# Mutating a nanobody against a PIN-family toxin

The target was a putative PIN-family toxin component of a toxin-antitoxin system from Candidatus Amesbacteria.

Target sequence: MARVAIDSNVFVSALLFGGKPSACLKLVYEQEIIGITSDPVISETLDVLAKKFKFAIGQLEETRKLIEKNFIKVYPSITLNVSRDPDDNRILETALAGKCEFIITGDTDLLTLKKFKSILILTPSDFLKPLTDTA

Starting nanobody: EVQLVESGGGQVETGGSLRLSCQASGSTSDIEGMAWFRQRPGKEREFVATISIEDDRTTYGSSVKGRFTISRDNAKSTVYLQMNSLKPEDTAVYYCYAKLEDSESWGQGTQVTVSS

Folding the sequences together gives this model.
């Protein structure tokens, strides 16, 4: 089963808009892939929902519980400075600590890397493309 | 790419109503969701309401819940914001927003002014 780290922007898009971000989360909920997260990634997700999108405390609590119930939480011991954006470094650290094969993100700076060590960086759409393998 | 055009802004007295519209054009089949944001004077842009294209699920900012309603016309790639019981604190530039998978699009904004 593939091990994936999901960036905070994908969590936010899934919760607000659904679509392919939500489909990626559904694969984790249905145990078709192994979701990896960390406290910094969860905190960033909740901060964006609270500050930018004005989620109520009850909605934030439900979101936190849902993520923690379905994702394996890792505790990175290495601090990276690959990106100028500290939040980008937090998802890279999470993926390394979780021995992930993929990072799923909508962040163009991360997507421009395409790969970090052996970890592929993909959009939700590119991750969900089993159909491209049937060509 | 997606272009967004807002309409329906204007001036209204406290307690009044306005309906904003946002027409999307271009690659509209790539839109995952649409939303309204606003920027009140001297404040950062903040979330108002969102609607999922997949299942029409809606979410509202706490300051507008119960007063504002987001909806859409499935056939026309148009999103509406019905704003009722308007307060002076609702005075802002209202922006339409569309989320695509690896990008986003913003309208130019429409001014809503609520007078005492």
């Amino acid at each position: 089963m593939a091990r994936v780290a999901i960036d905070s922007n994908v969590f936010v898009s899934a919760l607000l808009f659904g679509g392919k971000p939500s489909a990626c989360l559904k694969l984790v909920y249905e145990q078709e892939i192994i979701g990896i997260t960390s406290d910094p990634v969860i905190s960033e997700t909740l901060d964006v929902l609270a500050k930018k999108f004005k989620f109520a405390i009850g909605q934030l609590e439900e979101t936190r519980k849902l993520i923690e119930k379905n994702f394996i939480k890792v505790y990175p011991s290495i601090t990276l400075n690959v990106s100028r954006d500290p939040d980008d470094n937090r998802i890279l650290e999470t993926a390394l600590a979780g021995k992930c094969e993929f990072i799923i993100t909508g962040d163009t700076d991360l997507l421009t890397l395409k790969k970090f060590k052996s970890i592929l960086i993909l959009t939700p759409s590119d991750f969900l493309k089993p159909l491209t393998d049937t060509a | 790419e997606v272009q967004l055009v807002e309409s329906g802004g204007g001036q209204v007295e406290t307690g009044g109503s306005l309906r904003l519209s946002c027409q999307a054009s271009g690659s509209t089949s790539d839109i995952e969701g649409m939303a309204w944001f606003r920027q009140r004077p001297g404040k950062e842009r903040e979330f108002v309401a969102t609607i999922s294209i997949e299942d029409d699920r809606t979410t509202y900012g706490s300051s507008v819940k119960g007063r504002f309603t987001i909806s859409r016309d499935n056939a026309k790639s148009t999103v509406y914001l019905q704003m009722n019981s308007l307060k002076p604190e609702d005075t802002a530039v209202y922006y339409c927003y569309a989320k695509l998978e690896d990008s986003e699009s913003w309208g130019q904004g429409t001014q809503v002014t609520v007078s005492s």

The site centered on target L16 and F17, at the end of a helix, with P21, F53 and the T123–S125 stretch around them. In the starting model, all three of the binder's CDR loops made contact, as did its framework residues F37 and F47. Residues are numbered sequentially along each chain, not by an antibody scheme. Every structure and outcome here was computed, and none was confirmed by experiment.

## Y97→N

Binder Y97, in CDR3, rested against target F17. Replacing it with asparagine was computed to be strongly unfavorable, and the starting design remained the running best. The mutant had no reliable binding pose. A short polar amide probably could not cover the hydrophobic surface that the aromatic ring had covered.

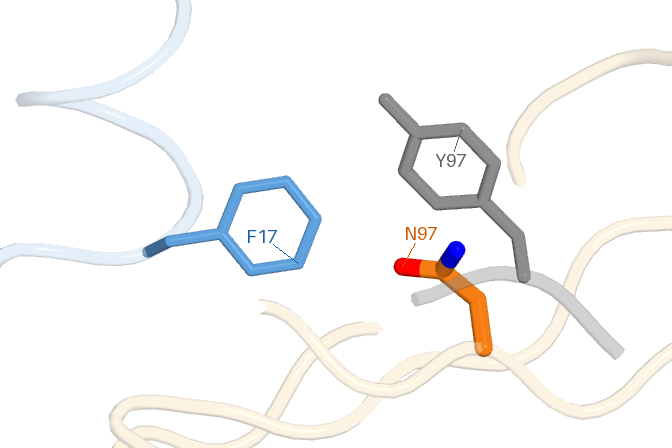
Y97→N beside target F17, with the old side chain in gray, the new one in orange and target residues in blue. These views use one predicted model apiece and draw its polar contacts as dashes; the text counts only contacts that most of the models share.

## R57→Y

R57, in CDR2, only grazed target A14, L15 and G18. The tyrosine mutant was inferior by the score and was dropped. It kept just a faint contact with target L15, so the rigid ring may have followed this surface less well than the flexible arginine.

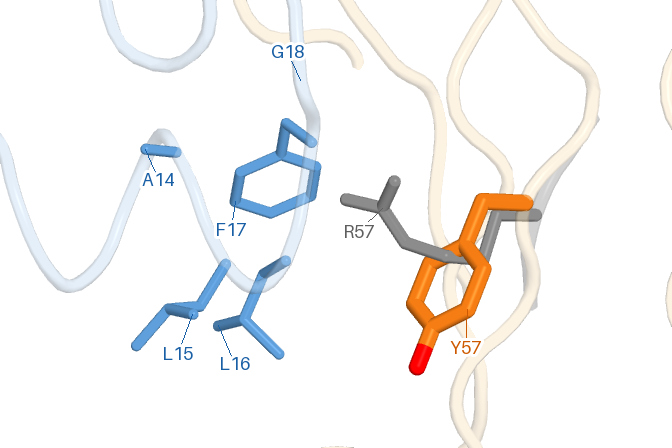
R57→Y near target A14 through G18.

## E32→Y + E54→S + K99→D

E32 in CDR1 lay against target P21, E54 in CDR2 brushed target G19, and K99 in CDR3 leaned on target F17. Together the mutations were computed to be favorable, and this mutant became the running best.

Y32 and S54 kept their predecessors' partners, while D99 stayed on F17 and added a hydrogen bond to target S13. Aromatic rings stack well on proline, and a carboxylate readily accepts a bond from a serine hydroxyl. Either could have helped, but this mutant alone could not divide the credit.

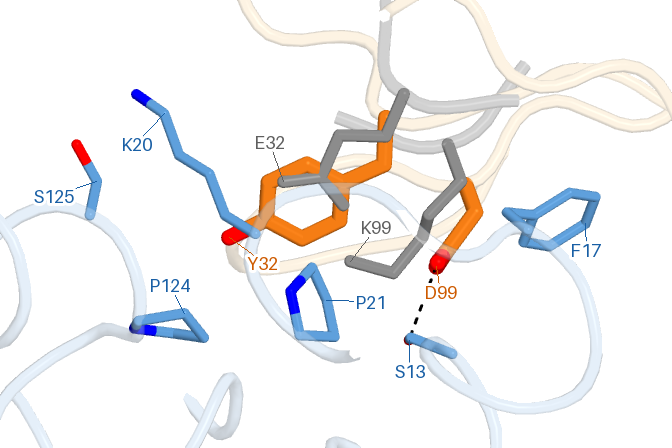
E32→Y and K99→D with target S13, F17, K20 and P21.

## T50→Y

T50, in CDR2, sat against target L16 and F17 and hydrogen-bonded to the L16 backbone. By the score, tyrosine was far inferior, so threonine stayed. No dependable pose emerged, which suggested too little room for a large ring so close to the target helix.

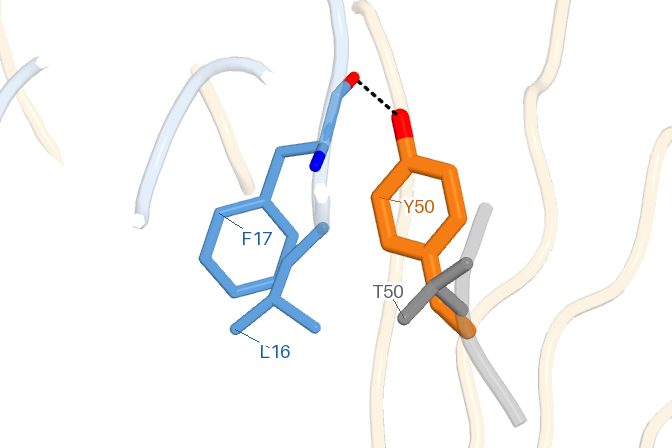
T50→Y next to target L16 and F17.

## Y32→F + S54→L + E101→D

Y32 rested on target P21 and S54 grazed target G19. E101, in CDR3, lay against target T123 and S125, hydrogen-bonding to T123 and the S125 backbone. The combination was computed to be highly unfavorable and was discarded. The model could not place it with confidence. The lost hydroxyls, the bulkier leucine or the shorter reach of aspartate could each have been responsible.

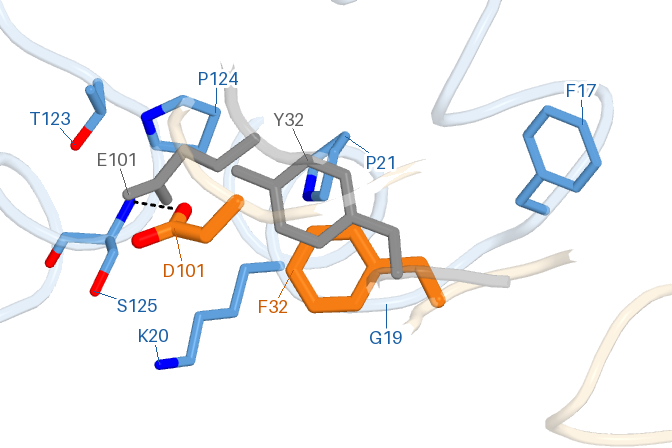
Y32→F and E101→D with target P21, T123, P124 and S125.

## D99→G

D99 hydrogen-bonded to target S13 and lay against target F17. The glycine mutant was much inferior by the score, leaving the running best unchanged. Its pose was uncertain. Removing the side chain gave up both contacts and may also have loosened CDR3.

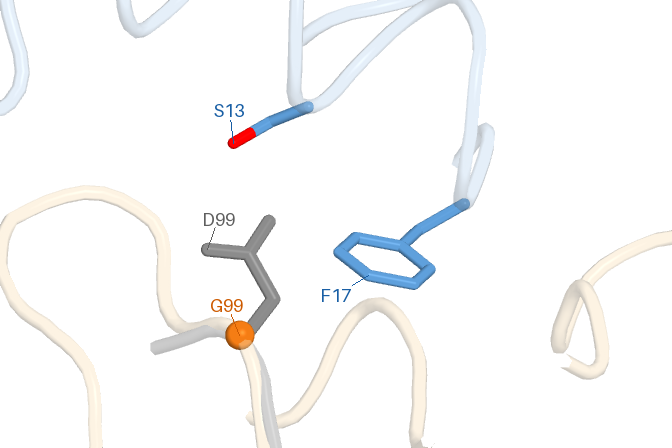
D99→G near target S13 and F17.

## Y97→T

Y97 still leaned on target F17 in the running best. Threonine here was computed to be very unfavorable and was not kept. Like asparagine, it gave no trustworthy pose, supporting the inference that a small polar side chain could not replace the ring.

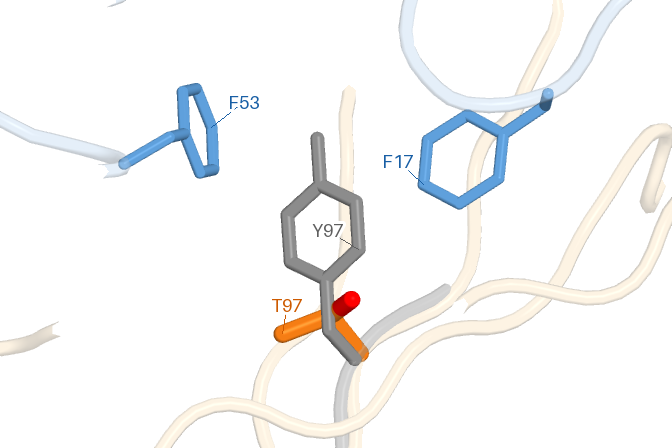
Y97→T, laid onto the earlier design's pose, with target F17 and F53.

## Y32→F + S52→D + S103→Y

Y32 contacted target P21, S52 in CDR2 hydrogen-bonded to the backbone of target F17, and S103 in CDR3 skimmed target G106. This mutant was far inferior by the score and was set aside. No convincing complex was predicted. Aspartate cannot donate a hydrogen bond as serine does, and tyrosine may have crowded position 103. Y32→F had now appeared in two poor mutants, but never alone, so the cause stayed open.

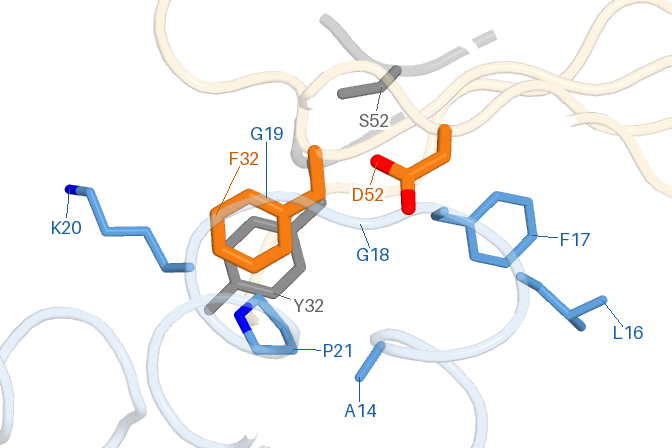
Y32→F and S52→D near target F17, G18, G19 and P21.

## S54→T + Y97→F + E104→P

S54 lightly touched target G19, Y97 lay on target F17, and E104 in CDR3 formed a salt bridge with target K52. The three mutations were computed to be strongly unfavorable, and none was carried forward. The binder had no well-defined pose. Proline removed the charge that paired with K52 and constrained the backbone, making it a plausible cause, although the two conservative changes could not be cleared.

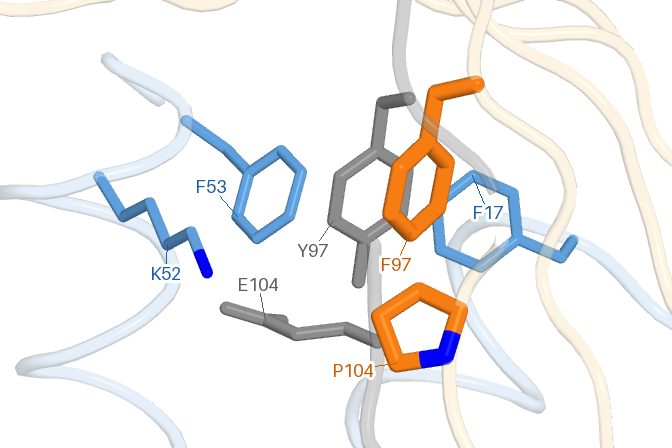
Y97→F and E104→P with target F17, K52 and F53.

## D99→K

This mutation restored the starting lysine in place of D99, which contacted target S13 and F17. It was inferior by the score, so aspartate was retained. K99 still lay against F17, but the S13 hydrogen bond disappeared, as did a contact between binder D102 and target T108. The reversal showed that aspartate had its own predicted benefit, probably through that bond and the positioning of CDR3.

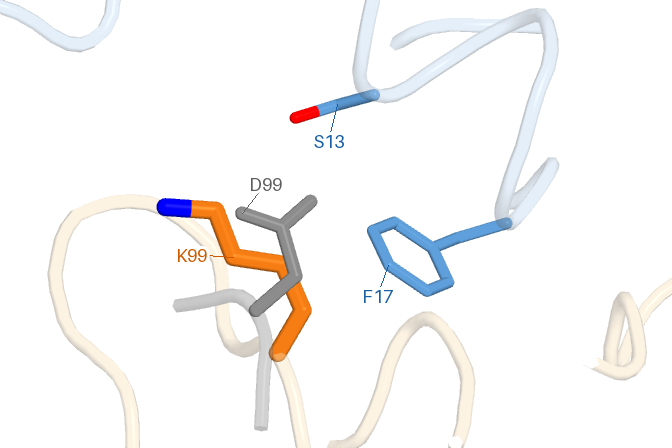
D99→K beside target S13 and F17.

## S103→G

S103 made only marginal contact with target G106. Glycine proved superior by the score and entered the running best. G103 touched G106 just as lightly, so the contacts did not explain the gain. Glycine may have allowed a more comfortable turn in the loop.

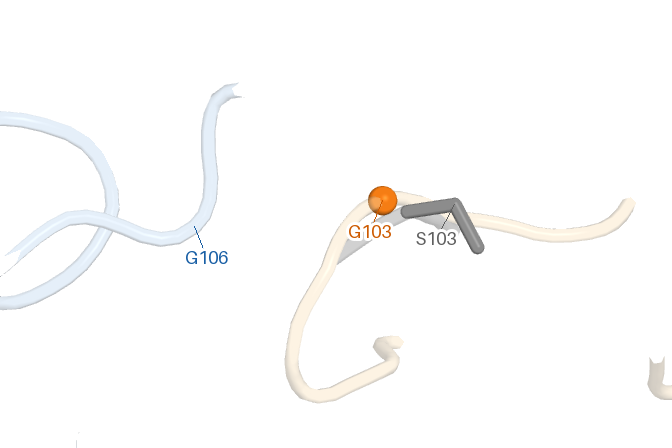
S103→G near target G106.

## T50→S

In the current model, T50 lay against target F17 and F53. Serine was computed to be about neutral, and threonine was kept. S50 held the F17 contact but lost the one with F53. The methyl group therefore seemed dispensable at a position that accepted either small residue but not tyrosine.

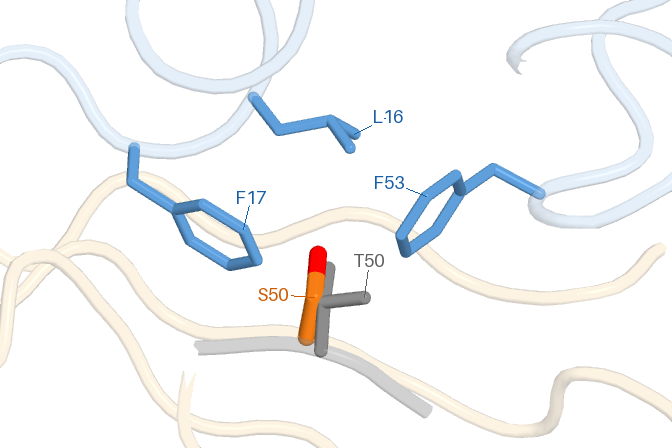
T50→S with target L16, F17 and F53.

## G33→S + Y97→R + D102→E

G33 in CDR1 grazed target F17, Y97 now rested on target K52, and D102 in CDR3 lay against target T108. The set was computed to be highly unfavorable and was dropped. It yielded no reliable pose. Arginine would have brought a positive charge next to K52, though added bulk at the other two positions could also have mattered.

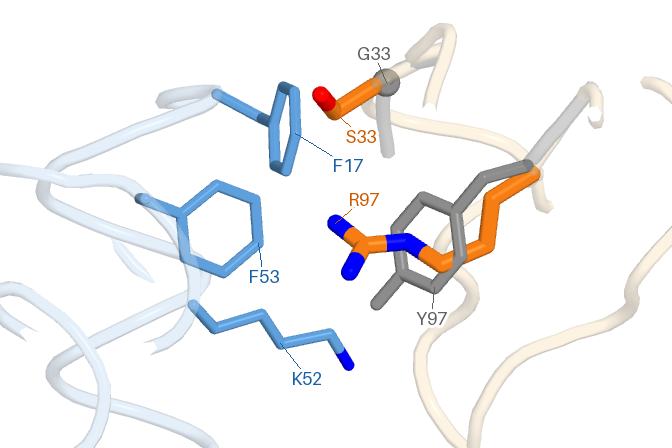
Y97→R and G33→S, laid onto the earlier design's pose, with target F17, K52 and F53.

## I53→F + D102→T

Binder I53, in CDR2, had no consistent contact with the target, while D102 rested on target T108. The double mutant was far superior by the score and became the running best.

Binder F53 likewise made no lasting contact, T102 stayed on T108, and binder Y32 gained a contact with target F17. An uncharged threonine may have suited the T108 surface better, or phenylalanine may have shifted the neighboring loops. Neither mutation was tested alone, so the gain belonged to the pair.

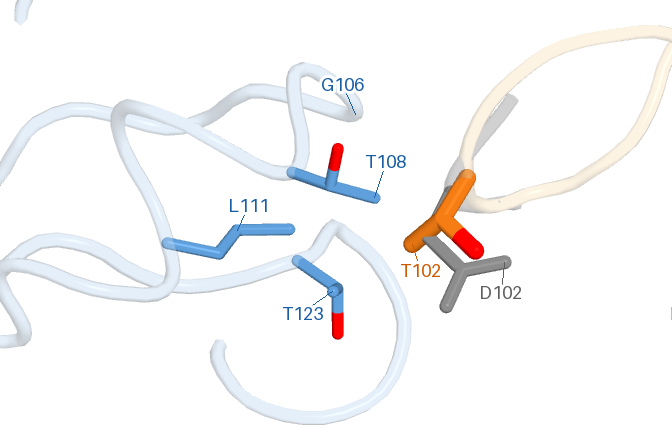
D102→T with target G106, T108, L111 and T123.

## Y32→W + I51→Y + S54→R

Y32 now spanned target S13, F17 and P21. I51 in CDR2 brushed target F17, and S54 hydrogen-bonded to the backbone of target F17 and G19. Enlarging all three was computed to be very unfavorable, and the running best stood.

W32 lay on target G19, K20 and P21, leaving S13 and F17, while Y51 still only grazed F17. R54 traded the backbone bonds for contact with target G18 and a hydrogen bond to target S22. Binder R57 lost a bond to the target L16 backbone, and Y97 moved from target K52 to F17. The added bulk apparently disturbed a close fit, though no one mutation could be blamed.

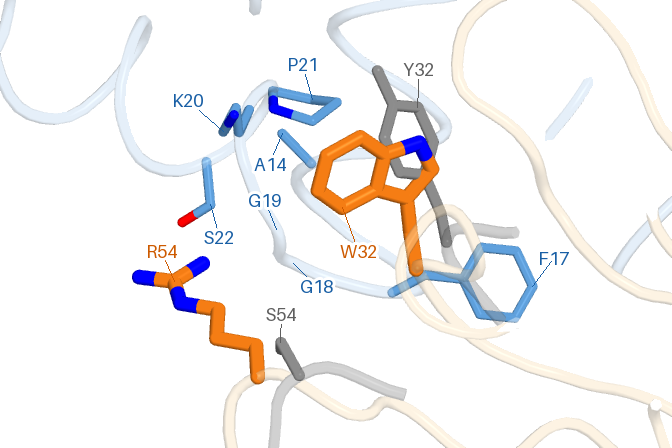
Y32→W and S54→R along target F17 through S22.

## Y97→E + G103→S

Y97 lay against target K52 and F53, and G103 skimmed target G106. This pair was much inferior by the score and was not adopted.

E97 formed a salt bridge with K52 but lost F53, S103 had no stable contact, and binder E101 gained a hydrogen bond to target T123. The new polar contacts probably could not repay the lost aromatic packing. The mutant also undid the favorable glycine, so both changes may have contributed.

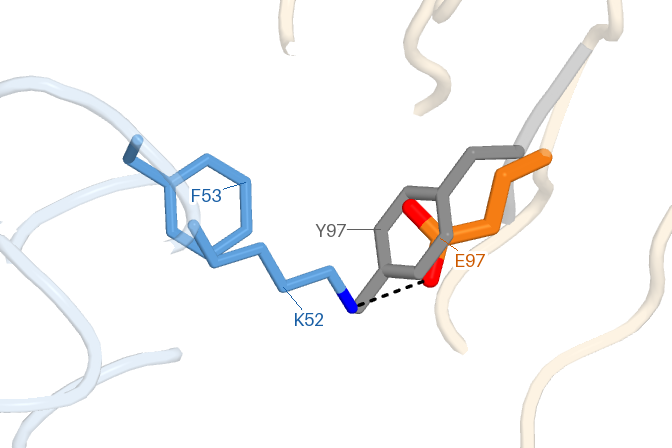
Y97→E beside target K52 and F53.

## The resulting design

The best design overall carried E32→Y + I53→F + E54→S + K99→D + D102→T + S103→G. It was far superior to the start by the score, and its interface was predicted with confidence.

Final nanobody: EVQLVESGGGQVETGGSLRLSCQASGSTSDIYGMAWFRQRPGKEREFVATISFSDDRTTYGSSVKGRFTISRDNAKSTVYLQMNSLKPEDTAVYYCYADLETGESWGQGTQVTVSS

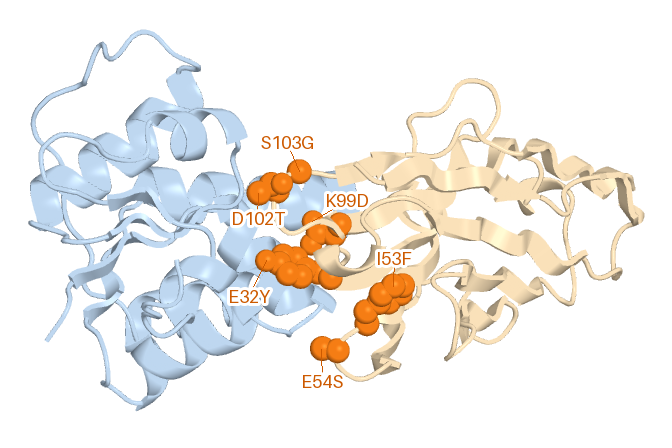
The whole final complex, with the target in pale blue, the binder in pale orange and side chains that differ from the start as orange spheres.

## What the predictions favored

The predictions favored close packing around target F17 and F53. Binder Y32 covered target S13, F17 and P21, while F37, F47 and Y97 gathered on target F53. Every mutant lacking Y97 fared much worse, although only asparagine and threonine were tested alone. Binder position 50 needed a small side chain, either threonine or serine.

Polar residues surrounded this core. Binder S52, S54 and R57 hydrogen-bonded to the target backbone between L15 and G19. In CDR3, D99 bonded to target S13 and outperformed both lysine and glycine, E101 bonded to target S125, and E104 paired with target K52. Glycine was preferred to serine at binder position 103, and binder F53 and T102 were favored as a pair.

The changes to avoid were small polar residues at binder position 97, loss of D99, and tyrosine at 50 or 57. Bulkier residues at 32, 51 and 54 were also disfavored, though only in combination.